What a histidine kinase surface asks of a small binder

The most distinctive residue of this site is an arginine on a target helix, with a phenylalanine one turn further along: a positive charge right beside an exposed aromatic ring. Around them lie greasy helix faces, several acidic residues, and a strand whose edge is open for pairing. The target is a histidine kinase from Actinomycetota, possibly one domain of it, and the binder is a 76-residue minibinder. Structures and outcomes here are all computed; nobody has measured any of them.

Target sequence: MNNSLLSNDVSENQRVKLAQELHDGIAQDLVGLGYFVDSLIGKEGTAPDMRAELRTLRFRLIELIEKVRAEMHNLRLDSPPLESEFEPSINYELSKIFAELIRNVQQHSDATSLTISVHDNGHGGAQPKSDHFGLLGIQERVKNLSGSLEVNSESDGTRVAITIPLISP
Starting binder: DWTTKEFSLGGGLLSIYIGYRKEKRRLLIYFSAGNRDYLLSLKNAEEPKVEVKSENDITITITYKGIEFRIEIEIQ

Here is the predicted structure of the unmutated complex.
């Protein structure tokens, strides 16, 4: 049983509790501000130059959230380290982004098709554990747009390519 | 300070907004279509290389954790 002195334990426990409360409140508020900024970026009528400024604000909010979380880690609040967690494959994240992006493409040009691809030069087969399930969902979205999804995973890299037509029937 | 670049493809069909902060090695990229934005967010990335071949053909090369990711966008 750790027998830290009572007066020292009370002061240390109060400091830890206050830090935890500040972390929860500040981090939640910052996340909420980020969502609010996201809604303004996507709002109909937001001017293009205002959208650029809002995107820069979003960058600053992301940095501030990271700073708050790093300070809480230094206070031993049992939060996971910012840099020690598993990160998804960029190919997987980009594939998800591109599948959603192509759903929102508006056709008003002479363009007939759009191709988006990502190719890495890493060791093939280094996919996130759940990427097969995510790729099937992406493939269905692409098929609904009469497009194609190609995924090639070789020992010298992985390539994901999406092609969609831009000509309406 | 953030270095920012913006690219418009296909007469506004797609937009790409890149922010990079060298001292933090922080890369943020918005991919945009139809007033919808999608964000790629990377820590410990090198400054991306952008090759604009035309208003309909762009390549973005990202180096992240020693691996090169080449993103190609082409409109025909």
């Amino acid at each position: 049983m750790n027998n830290s002195l009572l007066s020292n334990d009370v002061s240390e426990n109060q400091r830890v509790k206050l830090a935890q409360e500040l972390h929860d409140g500040i981090a939640q508020d910052l996340v909420g501000l980020g969502y609010f900024v996201d809604s303004l970026i996507g709002k109909e009528g937001t001017a293009p130059d205002m959208r650029a400024e809002l995107r820069t604000l979003r960058f600053r909010l992301i940095e501030l959230i990271e700073k708050v979380r790093a300070e809480m880690h230094n206070l031993r609040l049992d939060s996971p380290p910012l840099e020690s967690e598993f990160e998804p494959s960029i190919n997987y994240e980009l594939s998800k982004i591109f599948a959603e992006l192509i759903r929102n493409v508006q056709q008003h040009s002479d363009a007939t098709s759009l191709t988006i691809s990502v190719h890495d030069n890493g060791h093939g087969g280094a996919q996130p554990k759940s990427d097969h399930f995510g790729l099937l969902g992406i493939q269905e979205r692409v098929k609904n747009l009469s497009g194609s999804l190609e995924v090639n995973s070789e020992s010298d890299g992985t390539r994901v390519a999406i092609t969609i037509p831009l000509i309406s029937p | 300070d953030w270095t920012t670049k913006e690219f418009s493809l296909g007469g506004g069909l797609l937009s790409i907004y890149i922010g990079y902060r060298k001292e933090k090695r922080r890369l943020l990229i918005y991919f945009s279509a139809g007033n919808r934005d999608y964000l790629l967010s990377l820590k410990n990335a090198e400054e991306p290389k952008v090759e604009v071949k035309s208003e309909n053909d762009i390549t973005i090369t990202i180096t992240y954790k020693g691996i090169e990711f080449r993103i190609e966008i082409e409109i025909q």

The arginine is the target's Arg55 and the phenylalanine is its Phe59. In the starting model, the binder's Tyr17 and Tyr30 rest against both, while its Asp37 makes a salt bridge with Arg55. The binder's Phe31 fills a greasy patch formed by the target's Leu94, Ile97, Phe98 and Leu101. Strand 7 of the binder, residues 67 to 76, pairs backbone to backbone with the target's strand from Thr112 to Asn121. The starting design is the first reference, and a candidate replaces it only if it is predicted to bind better.

When isoleucine in place of Glu74 is introduced into the reference, predicted binding to the target holds steady. Residue 74 lies on the binder's strand 7, where its backbone pairs with the target's Thr115. That pairing is the only contact listed before and after. Since the backbone does the work here, the side chain probably has little influence. The starting design stays the reference.

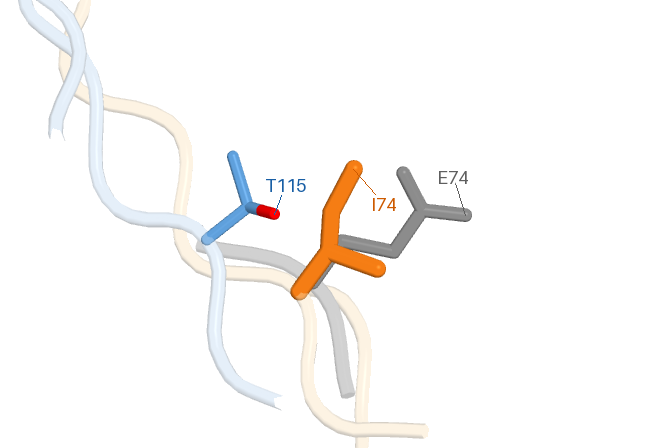
Close-up of isoleucine in place of the binder's Glu74 near the target's Thr115, with the old side chain in gray, the new one in orange and the target in blue. Only one of the repeated predictions is pictured each time, with dashes for its possible hydrogen bonds; the discussion ignores those that don't recur across predictions.

The binder bearing glutamine in place of Arg26 is predicted to underperform the reference by a wide margin. Arg26 sits on strand 3 and forms a salt bridge with the target's Glu66. Glutamine carries no charge, and it only grazes Glu66 and Ile62. The likely reason is the lost charge pairing. Elsewhere, the binder's Tyr17 also loses its contacts with the target's Ala52 and Thr56, while Tyr38 gains a hydrogen bond to the backbone of Glu100. The reference is unchanged.

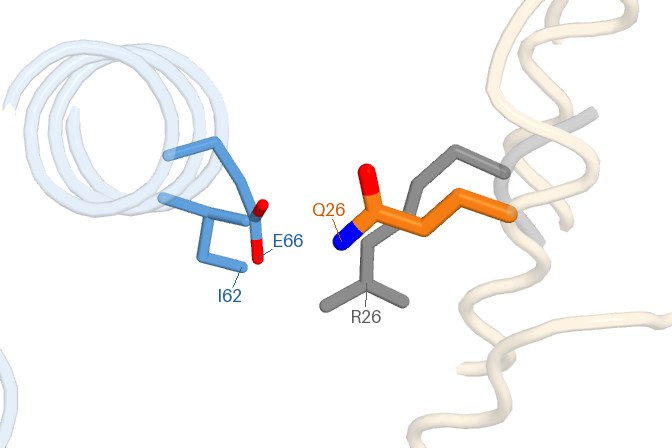
Close-up of glutamine in place of the binder's Arg26, with the target's Ile62 and Glu66.

As modelled, glutamine in place of Glu6 renders the binder much less sticky toward the target. Glu6, on strand 1, has only a marginal contact with the target's Arg55, and glutamine has an equally marginal one with Asp38. Losing a negative charge close to an arginine may matter even without a formed salt bridge, but these contacts don't fully explain so large a drop. The binder's Leu14 also leaves the target's Leu101, and Tyr17 again loses Ala52 and Thr56. The mutation is not carried forward.

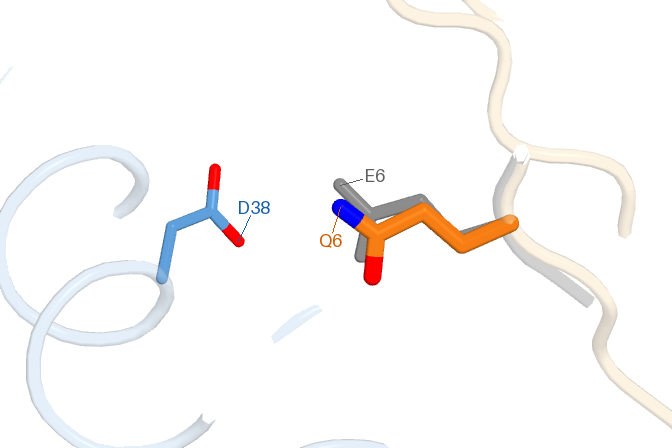
Close-up of glutamine in place of the binder's Glu6, the old binder laid onto the new pose, with the target's Asp38.

When glutamine in place of Phe69 is introduced into the reference, predicted binding declines sharply. Phe69 is on strand 7, against the target's Ile90 and Asp120. Glutamine touches the same two residues, so the contact list alone doesn't account for the result. A plausible reading is that a polar, non-aromatic side chain is a poorer partner for Ile90. The binder's Ile67 also loses the target's Gly122. The starting design remains the reference.

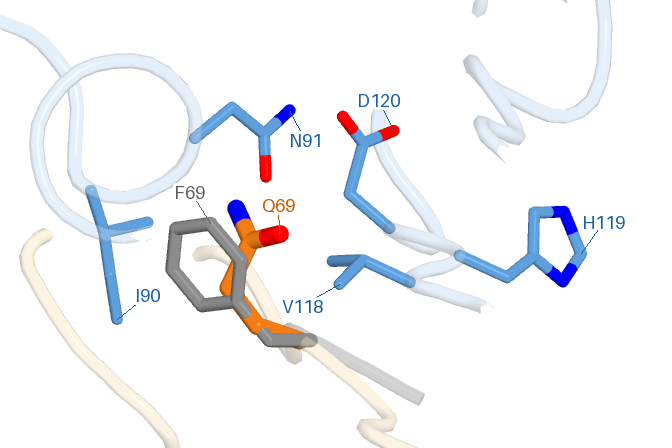
Close-up of glutamine in place of the binder's Phe69, with the target's Ile90, Asn91, Val118, His119 and Asp120.

The binder bearing valine in place of Leu13, phenylalanine in place of Tyr17, leucine in place of Phe31 and threonine in place of Leu42 is expected to underperform the reference by a wide margin. In the reference, Leu13 touches the target's Val105, Tyr17 sits by Arg55 and Phe59 with a hydrogen bond to Thr56, Phe31 fills the patch around Phe98, and Leu42 covers Ile90. The new model doesn't settle on a reliable placement, so the new contacts can't be read. Three of the four changes trim greasy side chains, which may weaken the core of the interface, but no single mutation can be blamed. None is kept.

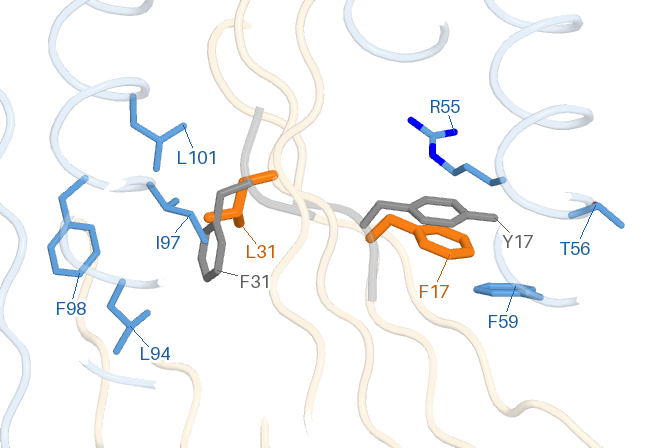
Close-up of phenylalanine in place of the binder's Tyr17 and leucine in place of its Phe31, with the target's Arg55, Thr56, Phe59, Leu94, Ile97, Phe98 and Leu101.

By prediction, phenylalanine in place of Tyr30 renders the binder less sticky toward the target. Tyr30, on strand 3, lies against the target's Arg55, Arg58 and Phe59. Phenylalanine differs only by the missing hydroxyl, yet in the model it rests on Ile62 instead. The ring without its polar end may suit this arginine-rich spot less well. The binder's Arg21 also loses its salt bridge with the target's Glu63. The reference keeps Tyr30.

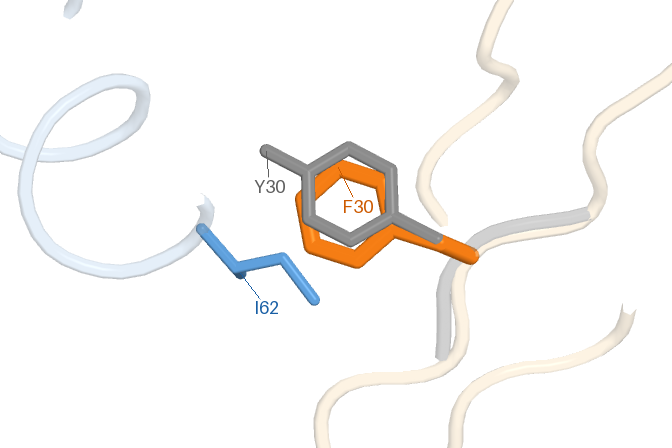
Close-up of phenylalanine in place of the binder's Tyr30, the old binder laid onto the new pose, with the target's Ile62.

When aspartate in place of Glu6, glutamine in place of Arg21, phenylalanine in place of Tyr30 and arginine in place of Tyr64 are introduced together into the reference, predicted binding declines. Aspartate 6 and glutamine 21 hold no steady contact with the target, so the salt bridge from Arg21 to Glu63 is gone. Phenylalanine 30 keeps only Arg58, while arginine 64 swaps a hydrogen bond with the target's Glu87 for a salt bridge and stays against Ile90. The phenylalanine at position 30 is already predicted to hurt by itself, so it may contribute; the other shares can't be separated. The reference stands.

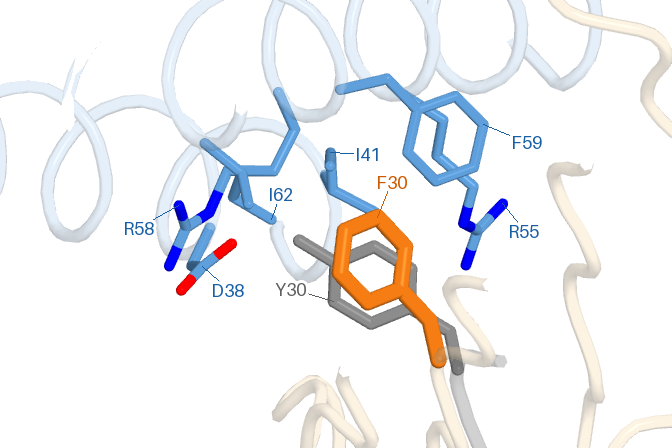
Close-up of phenylalanine in place of the binder's Tyr30 in the four-mutation candidate, with the target's Asp38, Ile41, Arg55, Arg58, Phe59 and Ile62.

The binder bearing glutamate in place of Tyr30 is predicted to underperform the reference. On paper the swap looks attractive, because glutamate forms salt bridges with both Arg55 and Arg58 of the target. What it gives up is the aromatic ring against Phe59, and that loss may outweigh the added charge pairing. The binder's Tyr17 also leaves Phe59, although Thr4 moves onto it. Tyrosine stays at position 30.

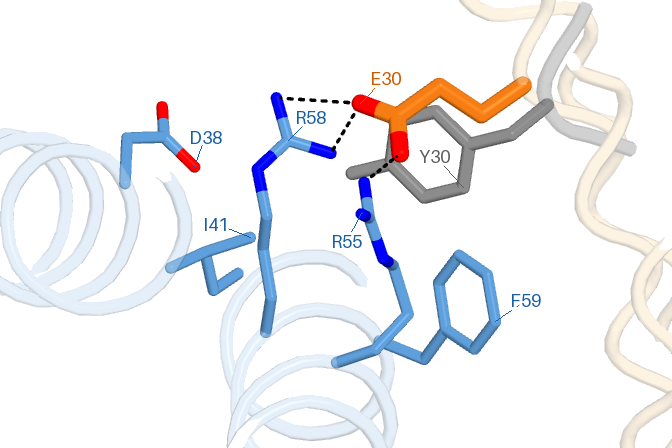
Close-up of glutamate in place of the binder's Tyr30, with the target's Asp38, Ile41, Arg55, Arg58 and Phe59.

As computed, tyrosine in place of Arg26, glutamate in place of Ala33, histidine in place of Glu68 and arginine in place of Glu72 together render the binder far less sticky toward the target. In the reference, Arg26 pairs with the target's Glu66, and Ala33 nestles against Leu101, Asn104 and Val105. Glu68 and Glu72 contribute backbone hydrogen bonds to Asn121 and Ser117. The model of this candidate is too uncertain to show what replaces these contacts. Losing the charge at position 26 is one possible factor, but the four changes can't be told apart. The reference is still the starting design.

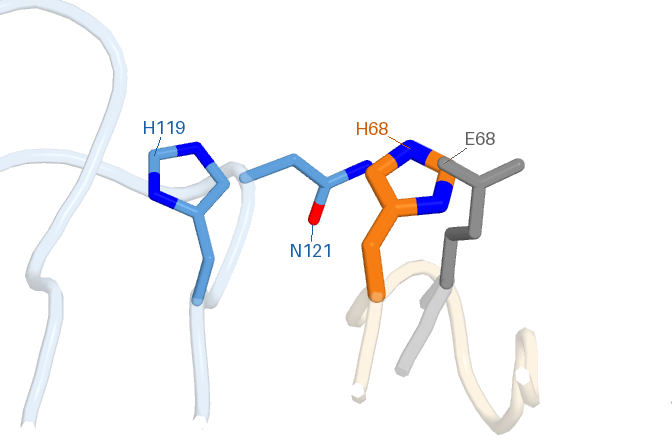
Close-up of histidine in place of the binder's Glu68, with the target's His119 and Asn121.

When tyrosine in place of Asp37 is introduced into the reference, predicted binding declines. Asp37, on strand 4, makes a salt bridge with the target's Arg55. Tyrosine has no such charge and has only slight contact with Tyr35 and Gly42 of the target. The binder's Glu6 picks up a salt bridge with Arg55, but this apparently doesn't compensate, perhaps because the site has still lost a negative charge. The binder's Tyr30 also leaves Arg55. Asp37 is retained.

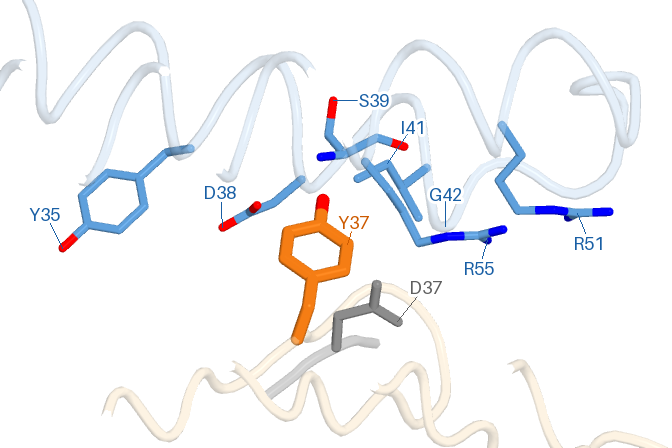
Close-up of tyrosine in place of the binder's Asp37, with the target's Tyr35, Asp38, Ser39, Ile41, Gly42, Arg51 and Arg55.

The binder bearing valine in place of Arg21, glutamine in place of Arg26, arginine in place of Lys65 and threonine in place of Ile75 is predicted to underperform the reference by a wide margin. Valine 21 loses the salt bridge with the target's Glu63, though the binder's Lys24 gains one there. Glutamine 26 loses the salt bridge with Glu66. Arginine 65 keeps its predecessor's salt bridge with Glu87, and threonine 75 remains on the fringe of the strand. Glutamine at position 26 alone is already predicted to be very costly, so it may account for much of this; the rest is unresolved. Nothing is carried forward.

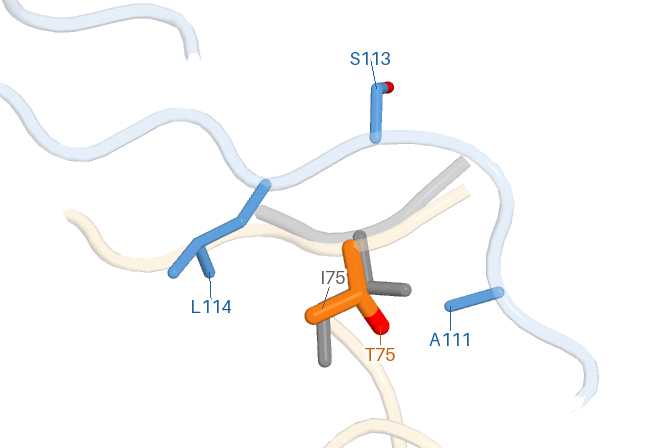
Close-up of threonine in place of the binder's Ile75, the old binder laid onto the new pose, with the target's Ala111, Ser113 and Leu114.

In the predictions, tyrosine in place of Phe69 renders the binder stickier toward the target. The ring stays against the target's Ile90 and Asp120 and now also reaches Asn91. Tyrosine keeps the aromatic surface and adds a hydroxyl, which probably suits a spot where a greasy residue has polar neighbors. That also fits the poor forecast for glutamine here, which is polar but has no ring. This candidate becomes the new reference, so Tyr69 is present from here on.

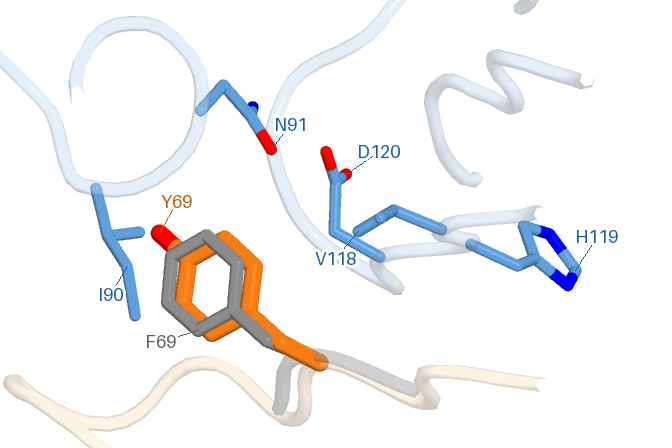
Close-up of tyrosine in place of the binder's Phe69, with the target's Ile90, Asn91, Val118, His119 and Asp120.

When asparagine in place of Gly34, tyrosine in place of Asn35, glutamine in place of Tyr38 and isoleucine in place of Glu74 are introduced into the reference, predicted binding improves. Positions 34 and 35 are in a loop that previously made only light contact. Asparagine 34 now hydrogen bonds to the target's Gln107 and sits against His108, while tyrosine 35 covers Gly42, Glu44 and Arg51. Glutamine 38, on strand 4, keeps Ile97 and Glu100 but gives up Leu101 and a hydrogen bond to Asn104. Isoleucine 74 keeps its backbone pairing and was predicted neutral when tried alone. The new loop contacts are the likeliest source of the gain, though no candidate isolates them. All four mutations join Tyr69 in the new reference.

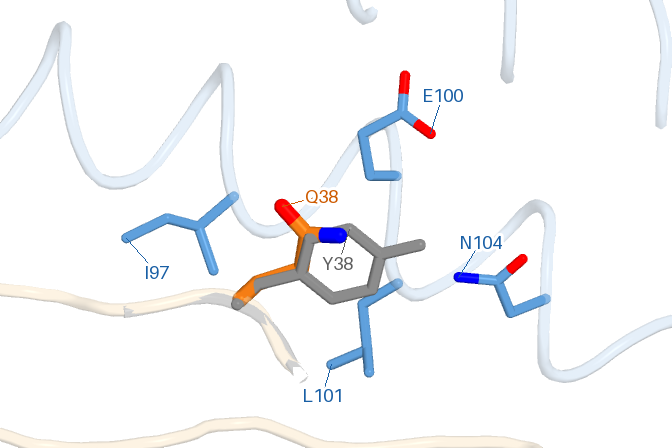
Close-up of glutamine in place of the binder's Tyr38, with the target's Ile97, Glu100, Leu101 and Asn104.

The binder bearing phenylalanine in place of Tyr17 is predicted to perform like the reference. Tyr17, on strand 2, hydrogen bonds to Thr56 and to the backbone of Ala52 on the target. Phenylalanine loses both bonds but still rests against Ala52, Arg55 and Phe59. The retained ring seems to matter more than the hydroxyl, and a new salt bridge from the binder's Glu6 to Arg55 may help. The reference keeps its tyrosine.

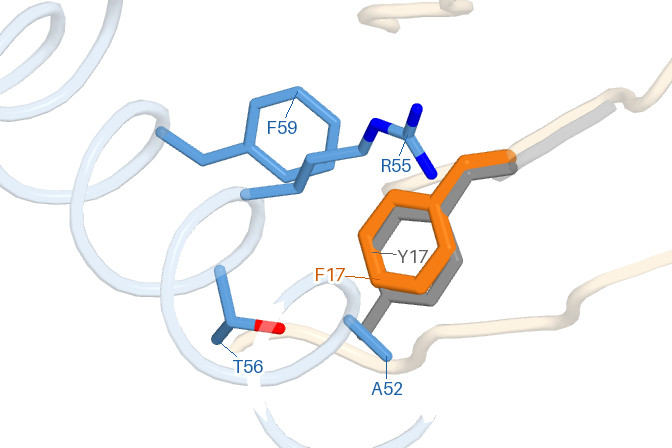
Close-up of phenylalanine in place of the binder's Tyr17, with the target's Ala52, Arg55, Thr56 and Phe59.

According to the models, leucine in place of Tyr17 renders the binder less sticky toward the target. Leucine still touches Arg55 and Phe59 but loses Ala52 and both hydrogen bonds. Because phenylalanine is predicted to be tolerated here, the missing aromatic ring is the likelier problem. Nearby, the binder's Trp2 leaves Glu63 and its Tyr30 leaves Arg55, even though Glu6 gains its salt bridge again. The reference is unchanged.

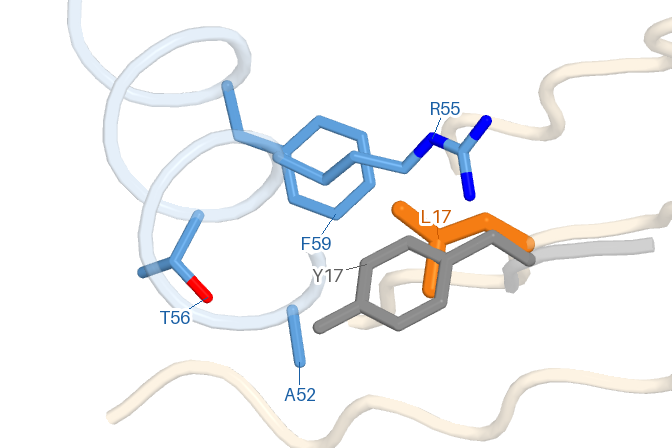
Close-up of leucine in place of the binder's Tyr17, with the target's Ala52, Arg55, Thr56 and Phe59.

When asparagine in place of Leu13, asparagine in place of Leu28, valine in place of Ile71 and tyrosine in place of Ile75 are introduced into the reference, predicted binding declines sharply. Asparagine 13 loses the target's Val105 and Ser109, asparagine 28 loses Ile62, and valine 71 loses Leu94. Tyrosine 75 gains Val105, Ala111, Leu114 and Leu166, but this doesn't rescue the candidate. Putting polar asparagine where two leucines met greasy surface is a reasonable suspect, although the four effects can't be separated. None is adopted.

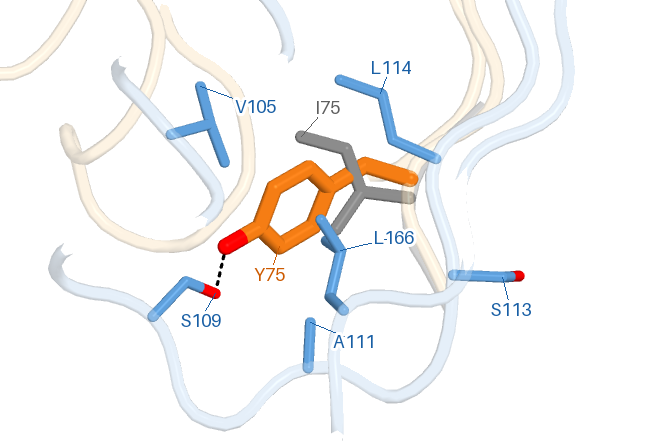
Close-up of tyrosine in place of the binder's Ile75, with the target's Val105, Ser109, Ala111, Ser113, Leu114 and Leu166.

The binder bearing histidine in place of Ala33 is predicted to underperform the reference. Ala33, on strand 3, is a small residue tucked against the target's Asn104 and Val105. Histidine stays on Val105 and gains a hydrogen bond to the backbone of Asn104, yet the binder's Arg36 loses its own contact with Asn104. A larger, more polar side chain probably fits this close spot less well. Alanine stays.

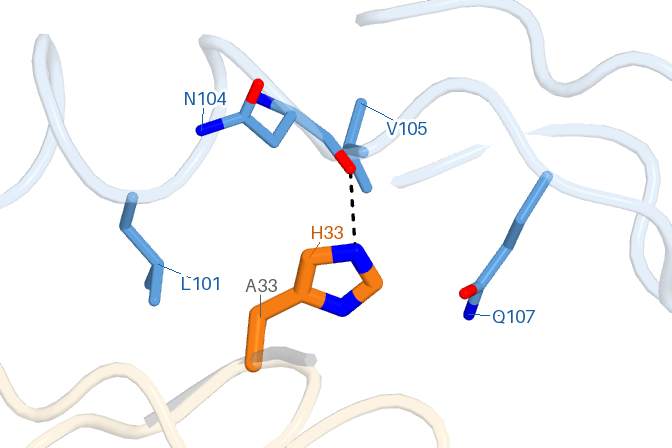
Close-up of histidine in place of the binder's Ala33, with the target's Leu101, Asn104, Val105 and Gln107.

The best design overall is therefore the one carrying Asn34, Tyr35, Gln38, Tyr69 and Ile74, and it is predicted to bind far better than the starting design.

Final binder: DWTTKEFSLGGGLLSIYIGYRKEKRRLLIYFSANYRDQLLSLKNAEEPKVEVKSENDITITITYKGIEYRIEIIIQ

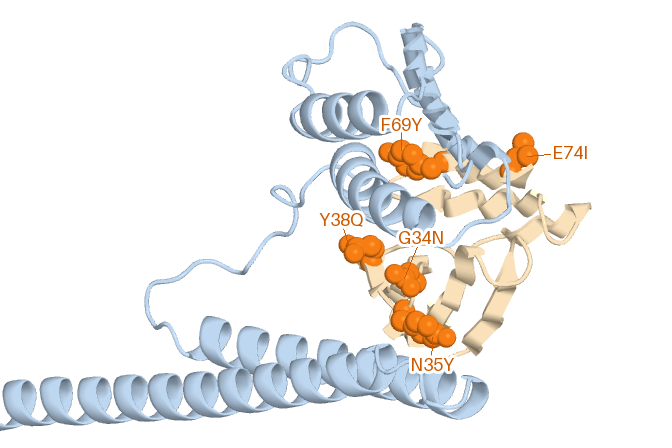
The whole final complex, with the target in pale blue, the binder in pale orange and the side chains that differ from the start as orange spheres.

So what does this target want? Around Arg55 and Phe59, the predictions favor aromatic rings plus negative charge. Position 17 needs a ring, with or without the hydroxyl; position 30 favors a full tyrosine over either phenylalanine or glutamate. Keep Asp37 for its salt bridge with Arg55, and keep Glu6, whose neutral replacement is predicted to be costly. Facing the target's acidic Glu66, position 26 wants arginine, so avoid glutamine there.

At the Ile90 edge, position 69 favors tyrosine over phenylalanine, and either over glutamine. Position 33 favors small alanine over histidine. The greasy residues at 13, 28, 31, 42 and 71 look worth keeping, but they were only changed in groups, so that advice is tentative. The same goes for asparagine at 34 and tyrosine at 35, which arrived together with other changes. Along strand 7, backbone pairing carries much of the contact, and position 74 tolerates a swap from glutamate to isoleucine. The broader lesson is that a new salt bridge or hydrogen bond is not predicted to pay off if it costs a well-placed ring or a snug fit.